Antibody Fv designs against a Tissierellia UPF0102 protein

The starting design is an antibody Fv modelled on one face of UPF0102 protein HMPREF9709_00868 from Tissierellia, with loops from both chains touching the target. All structures and binding effects here are model predictions, and experiments could show something different.

Target: MSNETKVTGRLGEEIASKFLKKHGYTILERNFTTNFAEADIIALYDDTIVIVEVKTRKNFEYTSASQSVNNIKQVKLKNLGLYYIDKWRLYDYNLRFDIIECYWQIKKINHIINAF

Starting design: VH: DVKLVESGGGLVKPGGSLKLSCAASGFTFEKYNMSWVRQTPEKRLEWVAIINSLFDKQYYSDSVKGRFTISRDNAKNTLYLQMSSLKSEDTAMYYCTRGGSIGSGSSDFDYWGQGTSVTVSS VL: DIQMTQSPASLSASVGETVTITCRASGNLLGLLAWYQQKQGKSPQLLVYNANNLADGVPSRFSGSGSGTQYSLKINSLQPEDFGSYYCQHGRGRVDTFGGGTKLEIK

Structure prediction before any mutation:
């Protein structure tokens, strides 16, 4: 992974965080890490804990959101969501998994709610 | 320094009631989950109740559900446990404990008070 | 509900020895397991959280490990102050559960 790719990814996460805040989400975590997975953003919306995967793309759009997060990573993120609920005693909250695609060259954001 | 001081324990007859208090200091009380854990005469540790910092939701072990009520007063930095319909198996040392805070990286039950003793005996 | 089995219930060891205490769960804990030390007449104190993170001020001779359903606390080079009781605890689901405890005594 190049240094340019890491910097672009961090910019995408910052953009996604600002986008979520603007749309009524409360950011609970950035880059939340367990022994088995990492979530880019964890946010609160109404009664729902939302685990957000951020994808940063230049301008080309050729894969679906569900295909961009493979089955192994989906399972890990689902377990991370359960971990988060239990760790903070958030048992009465719903759990949702979103993808935010940031197309930085054309300045476009695509928020895929309930992506998996 | 984090400090938790329990009070209100004592001797009570079966079927009686008792209210425990825990005075907290040294941290931003309202941001932390708070809990009661008890230790039986046999030295077993048993979780009793938790009140979370997000919307003050309360959760109880099955052994006390319906009989005990956990509550907090964030203005007074105080945690409470209202105990009703007490049974002999409720005899224990009751500890106030601090839980985690969202975004802090802190752990479950990271600070404990000295405890307050409750004895339920006829 | 996820049940816990802590073993051994008691353990005799000499200063300088290495000991291991084990907790097994009936279901996946996702690493949500903690270890506590209780010295006689004192309140429990947190040693390890999230399976392998040492609490502040805990000597490095203590270590936690494990995943899934099996977890261990290891104490290298026992010191006189390490004798007492040890408890594991999980926080999965709406039920927090402590292990039955391990009393660590001087041989």
């Amino acid at each position: 992974m190049s240094n340019e790719t890491k910097v672009t990814g961090r910019l995408g996460e910052e953009i996604a965080s600002k986008f979520l805040k603007k749309h009524g989400y409360t950011i609970l975590e950035r880059n939340f890490t367990t022994n088995f997975a990492e979530a880019d953003i964890i946010a609160l919306y109404d009664d729902t804990i939302v685990i957000v995967e951020v994808k940063t793309r230049k301008n080309f759009e050729y894969t679906s959101a569900s295909q961009s997060v493979n089955n192994i990573k989906q399972v890990k993120l689902k377990n991370l969501g359960l971990y988060y609920i239990d760790k903070w005693r958030l048992y009465d909250y719903n759990l949702r998994f979103d993808i935010i695609e940031c197309y930085w060259q054309i300045k476009k954001i695509n928020h895929i709610i309930n992506a998996f | 320094d984090v400090k938790l001081v329990e009070s209100g324990g004592g001797l009570v007859k079966p079927g009686g009631s008792l209210k425990l208090s825990c005075a907290a200091s040294g941290f931003t009380f309202e941001k932390y989950n708070m809990s009661w854990v008890r230790q039986t005469p046999e030295k077993r540790l048993e979780w009793v109740a938790i009140i979370n910092s997000l919307f003050d939701k309360q959760y109880y072990s099955d052994s006390v559900k319906g009989r005990f009520t956990i509550s907090r007063d964030n203005a007074k930095n105080t945690l409470y446990l209202q105990m009703s319909s007490l049974k002999s198996e409720d005899t224990a040392m009751y500890y106030c404990t601090r839980g985690g805070s969202i975004g802090s990286g802190s752990s479950d039950f990271d600070y404990w008070g000295q405890g307050t003793s409750v004895t339920v005996s006829s | 509900d996820i049940q816990m089995t802590q073993s051994p219930a008691s353990l005799s060891a000499s200063v300088g020895e290495t000991v291991t205490i084990t907790c097994r769960a009936s279901g996946n804990l996702l690493g949500l397991l903690a270890w506590y030390q209780q010295k006689q007449g004192k309140s429990p104190q947190l040693l390890v959280y999230n399976a392998n993170n040492l609490a502040d001020g805990v000597p490095s001779r203590f270590s936690g490990s494990g995943s899934g359903t099996q977890y261990s606390l290891k104490i290298n080079s026992l010191q006189p102050e390490d004798f007492g009781s040890y408890y594991c605890q999980h926080g999965r689901g709406r039920v927090d559960t402590f292990g039955g405890g391990t009393k660590l005594e001087i041989k």

Numbering runs sequentially along each chain. Binder residues are marked VH or VL, and all others belong to the target.

The site centres on a target helix carrying Y83, D86, K87 and W88 and the following loop, R89 to Y93. VH D108 and VL D96 both form salt bridges with R89, while VL R92 pairs with D86 and VL R94 with D92. VH L54, VH F55 and VH Y59 cover the loop, VH I102 lies against L28, W88 and L90, and VL L30 and VL L32 rest on Y83.

Round 1 tries VH F55Y/Y59M, and computed binding stays about level. In CDR-H2, VH Y55 keeps the contact with Y93, reaches L44 and hydrogen-bonds to the D46 backbone. VH M59 packs against R89 and Y91 but cannot make the tyrosine's hydrogen bond to D92. Gains and losses may cancel, and neither change is kept.

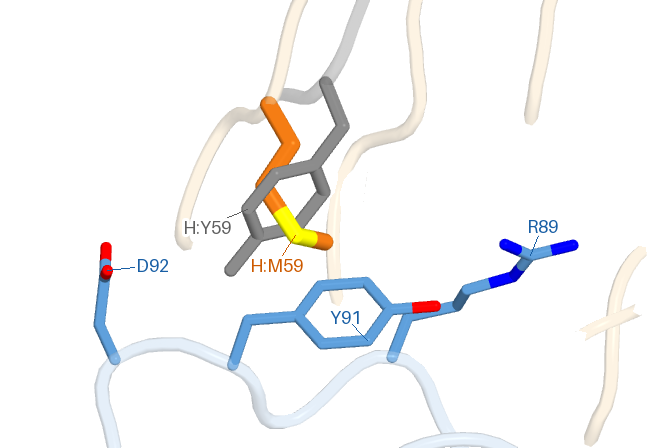
VH Y59M near target R89, Y91 and D92, with the old side chain gray, the new one orange and target residues blue. These views use one predicted model apiece and draw its polar contacts as dashes; the discussion ignores those that don't recur across predictions.

Round 2, VH N52Q/Y59I with VH G100Y, is expected to reduce affinity sharply. The variant has no reliable placement, so its contacts are unknown. It replaces the hydrogen-bond partners of D92 and the R89 backbone and adds a ring beside W88, any of which could be responsible.

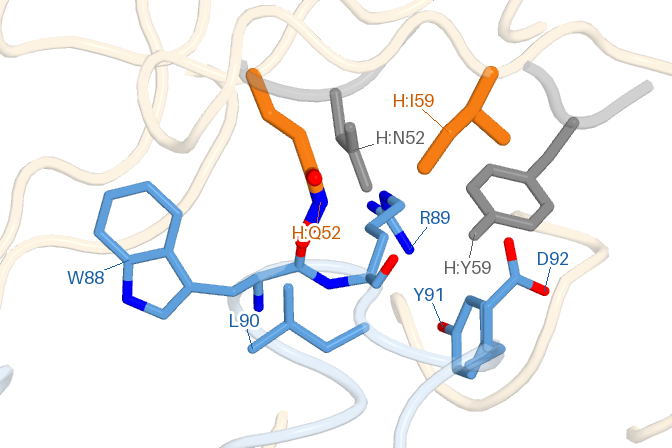
VH N52Q/Y59I with target W88, R89, L90, Y91 and D92.

In round 3, VH F55R and VL R94K make computed binding go up. VH R55 still touches Y93, as the phenylalanine did, and adds a salt bridge to D47 and a hydrogen bond to the D46 backbone. VL K94 stays against Y91 but loses the bridge to D92. A long cation beside the acidic loop is the likelier source of the gain, though neither change is tested alone. Both carry forward.

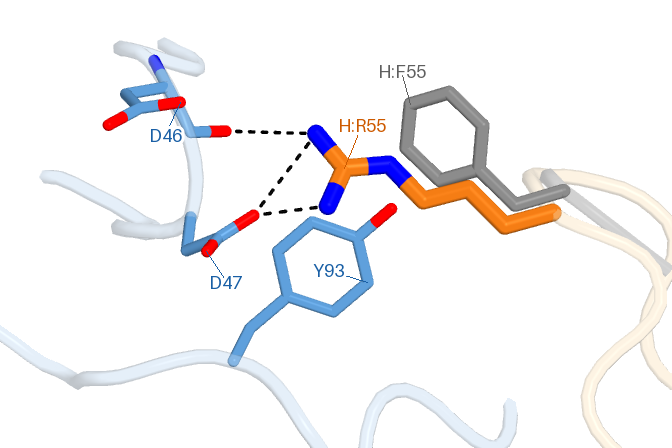
VH F55R with target D46, D47 and Y93.

Round 4 combines VH L54F/Y59L with VL L32M, and computed binding goes down. VH F54 loses the leucine's contact with L44, VH L59 lets go of D92, and neighbouring VH R55 loses D46 and Y93. VL M32 adds a contact with D86, but VL N50 no longer bonds to K87. The loss of polar contacts may outweigh the added packing.

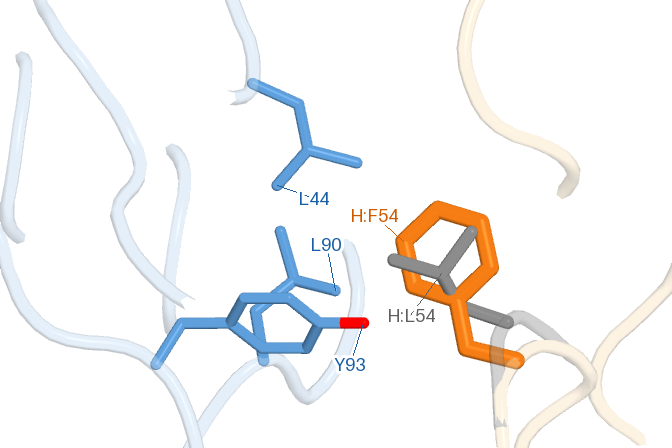
VH L54F with target L44, L90 and Y93.

With VH L54F/Y59D and VL K94G in round 5, computed binding falls steeply. No dependable complex emerges. The changes remove two side chains that lay against Y91 and put an acid where a tyrosine bonded to acidic D92, both plausible costs.

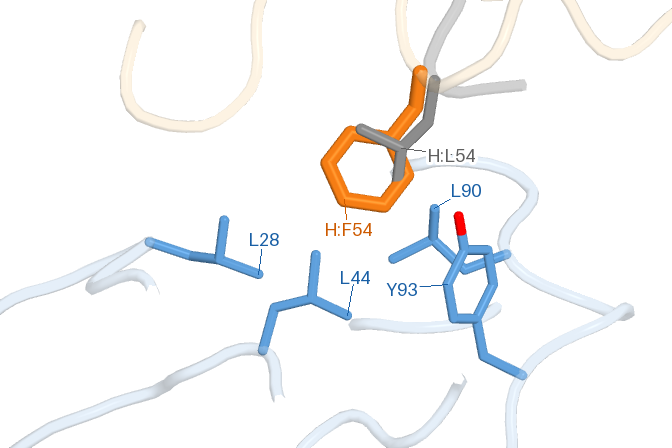
VH L54F with target L28, L44, L90 and Y93.

Round 6 tests VH L54S and VL G91L, which leave expected affinity essentially unchanged. The serine keeps Y93 but gives up L44 and L90, and VH R55 trades its bond to D46 for a bridge to D92. VL L91 only grazes D86 and R89, as the glycine did. The leucine's packing at VH 54 seems dispensable here, but the round 3 design remains the best design so far.

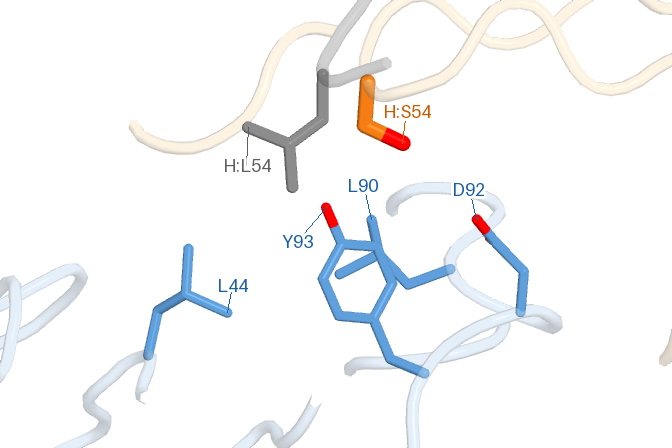
VH L54S with target L44, L90, D92 and Y93.

Round 7 makes VH E30D/D108G and VL D96P, and a large drop in affinity is predicted. The Fv finds no convincing position on the target. VH E30 had no stable contact, whereas the two aspartates were the salt-bridge partners of R89, so removing both is the likeliest cause. Proline may also distort CDR-L3.

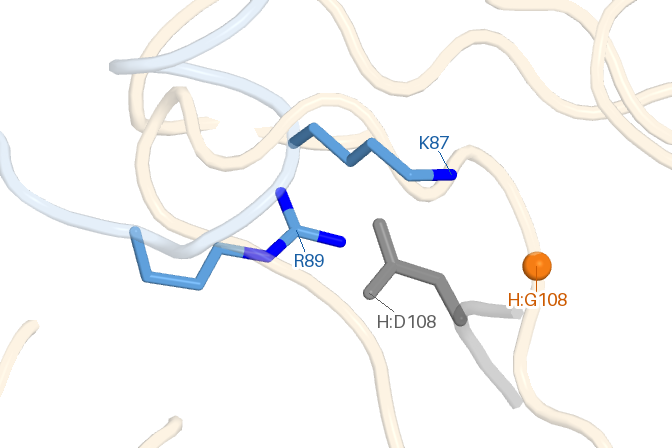
VH D108G, overlaid on the earlier design's pose, with target K87 and R89.

VH I50W and VL N50Y, in round 8, are expected to reduce affinity. The tryptophan simply takes over the isoleucine's contact with R89. In CDR-L2, the tyrosine leans on K87 but loses the asparagine's hydrogen bonds to Y83 and K87, while VL L32 shifts from K87 to D86. A small polar side chain may suit this helix face better than a ring.

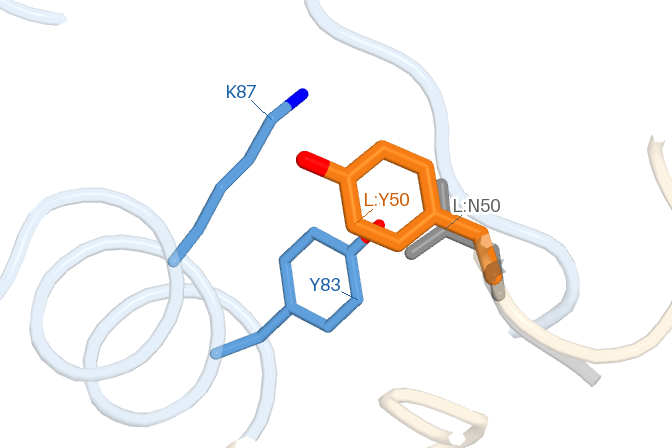
VL N50Y with target Y83 and K87.

Round 9 introduces VH N33D/N52L/K57R, and computed binding goes up. VH R57 forms a salt bridge with D92, which the lysine only brushed. Both asparagines' hydrogen bonds to the target backbone disappear: VH D33 hardly meets W88, and VH L52 packs against R89 instead. VH Y59 now bonds to the R89 backbone, and the VH G105 backbone to K87. The new charge pair may help, but credit belongs to the set, and all three changes are kept.

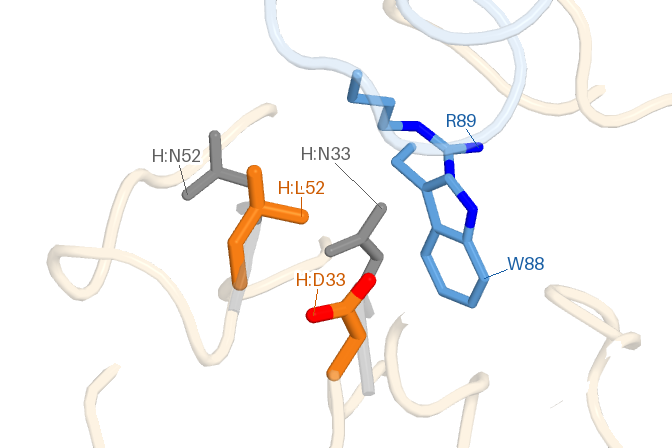
VH N52L and VH N33D with target W88 and R89.

In round 10, VH G100A/S104D with VL L32H sends computed binding far down. The model cannot place this variant with confidence. The two CDR-H3 residues only skimmed W88, so they may matter through loop shape, while the histidine replaces a leucine fitted against Y83, D86 and K87.

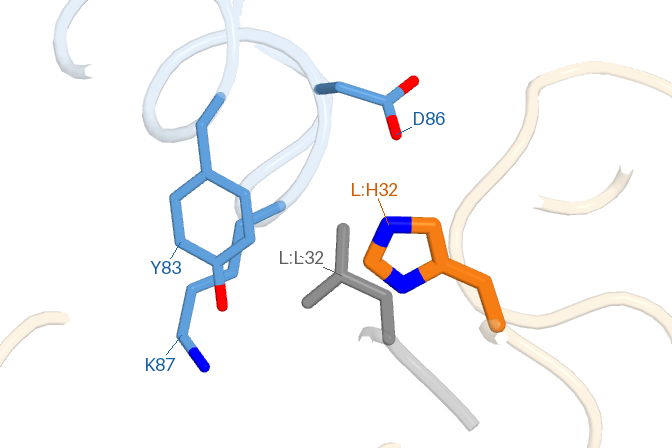
VL L32H with target Y83, D86 and K87.

Round 11, VH G105E with VL R92K/G93H, is expected to enhance affinity. VH E105 retains the backbone bond to K87, and VL K92 retains the bridge to D86. VL H93 loses the glycine's backbone bonds to R89 and Y91, while VH Y59 regains a hydrogen bond to D92. These contacts do not readily explain the gain. The variant becomes the best design so far.

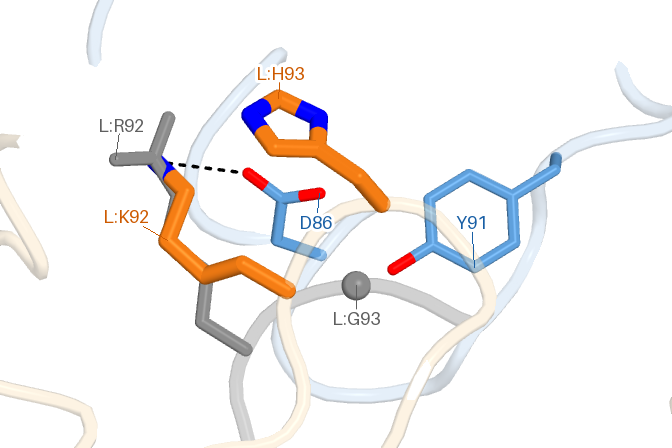
VL R92K/G93H with target D86 and Y91.

Computed binding goes down with round 12's changes, VL G91E/K92R. The glutamate adds a salt bridge to R89 and a backbone bond to Y91, and the restored arginine pairs with D86 as the lysine did. The contacts alone would suggest a gain. One possible cost is crowding another acid near VL D96 around R89.

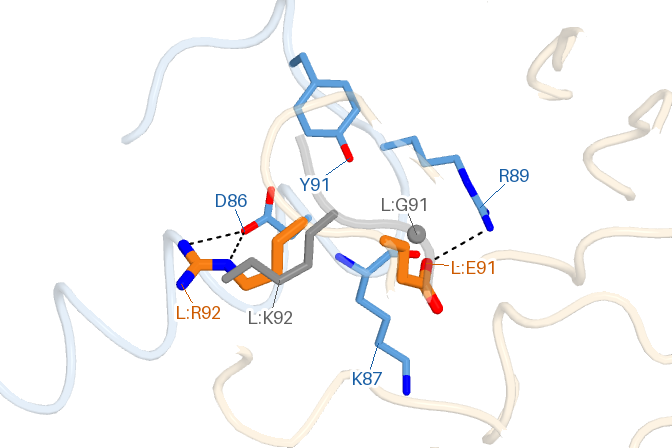
VL G91E/K92R with target D86, K87, R89 and Y91.

Round 13 tries VH D33Y/G100F/S104H and is expected to reduce affinity greatly. VH Y33 and VH F100 turn glancing contacts with W88 into close ones, while VH H104 remains peripheral. Elsewhere, VH I50 loses R89, VH R55 loses D46 and VH I102 loses L28. The added bulk may push established contacts apart.

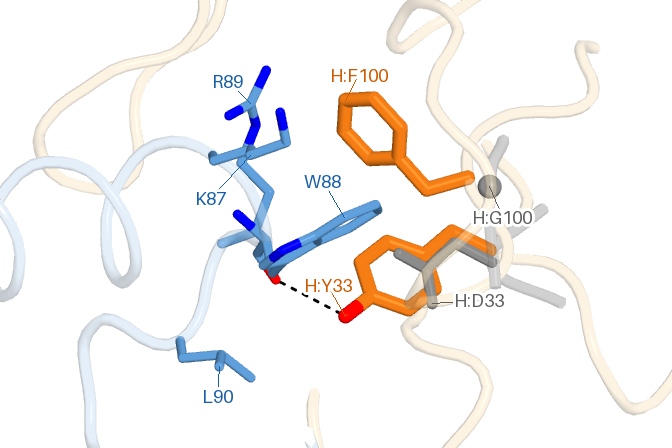
VH D33Y/G100F with target K87, W88, R89 and L90.

For VH L52Y/F109I with VL L30S, in round 14, computed binding drops a long way. VH Y52 still meets R89 and VL S30 still meets Y83, but VH I109 loses the phenylalanine's slight touch on R89. Despite some new contacts nearby, VH I50 leaves R89, VL K94 leaves Y91, and the bridge from VL D96 to R89 breaks. Disturbing the surroundings of R89 may be the main cost.

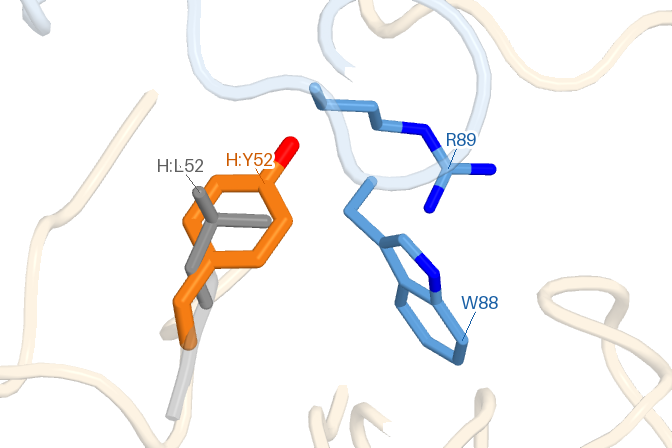
VH L52Y with target W88 and R89.

Round 15 alters the tip of CDR-H3 with VH I102H/G103S/S104T, and computed binding goes down sharply. The histidine keeps W88 and hydrogen-bonds to Y84, but abandons L28. VH S103 loses the glycine's backbone bond to E29, and VH T104 makes no lasting contact. The loop appears to lose its hold on the target strand.

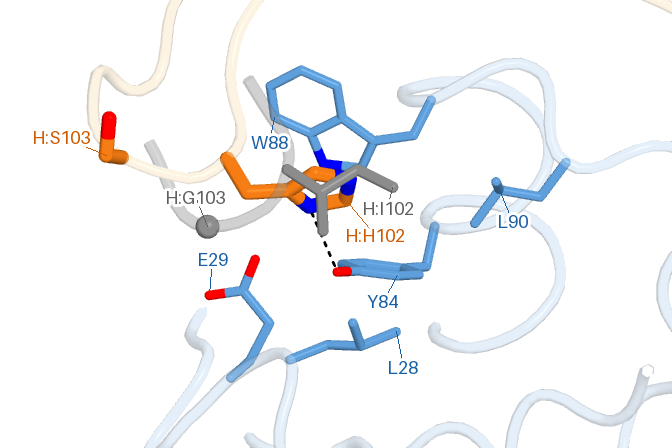
VH I102H/G103S with target L28, E29, Y84, W88 and L90.

The best design overall is that of round 11, carrying VH N33D/N52L/F55R/K57R/G105E and VL R92K/G93H/R94K. Its predicted binding is far better than that of the start, with moderate confidence in the modelled interface.

Final design: VH: DVKLVESGGGLVKPGGSLKLSCAASGFTFEKYDMSWVRQTPEKRLEWVAIILSLRDRQYYSDSVKGRFTISRDNAKNTLYLQMSSLKSEDTAMYYCTRGGSIGSESSDFDYWGQGTSVTVSS VL: DIQMTQSPASLSASVGETVTITCRASGNLLGLLAWYQQKQGKSPQLLVYNANNLADGVPSRFSGSGSGTQYSLKINSLQPEDFGSYYCQHGKHKVDTFGGGTKLEIK

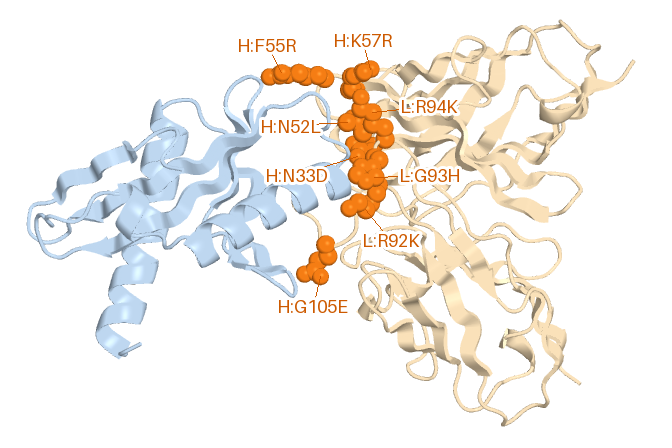
The final complex, with the target pale blue, the binder pale orange and side chains that differ from the start as orange spheres.

For this target, the predictions favor cations facing its acids: VH R55 at D47, VH R57 at D92 and VL K92 at D86. They favor keeping VL D96 paired with R89, with aliphatic VH I50 and VH L52 alongside. Y91 suits a tyrosine at VH 59, Y83 suits leucines at VL 30 and VL 32, and the L28 and E29 strand suits VH I102 followed by a glycine.

The predictions disfavor stripping the acids around R89, and adding another brings no gain in the combination tried. Larger rings near W88 and R89 also fare poorly, and every variant altering VH G100 or VH S104 is predicted to bind far more weakly. Since changes always come in groups, these preferences for single positions remain inferences.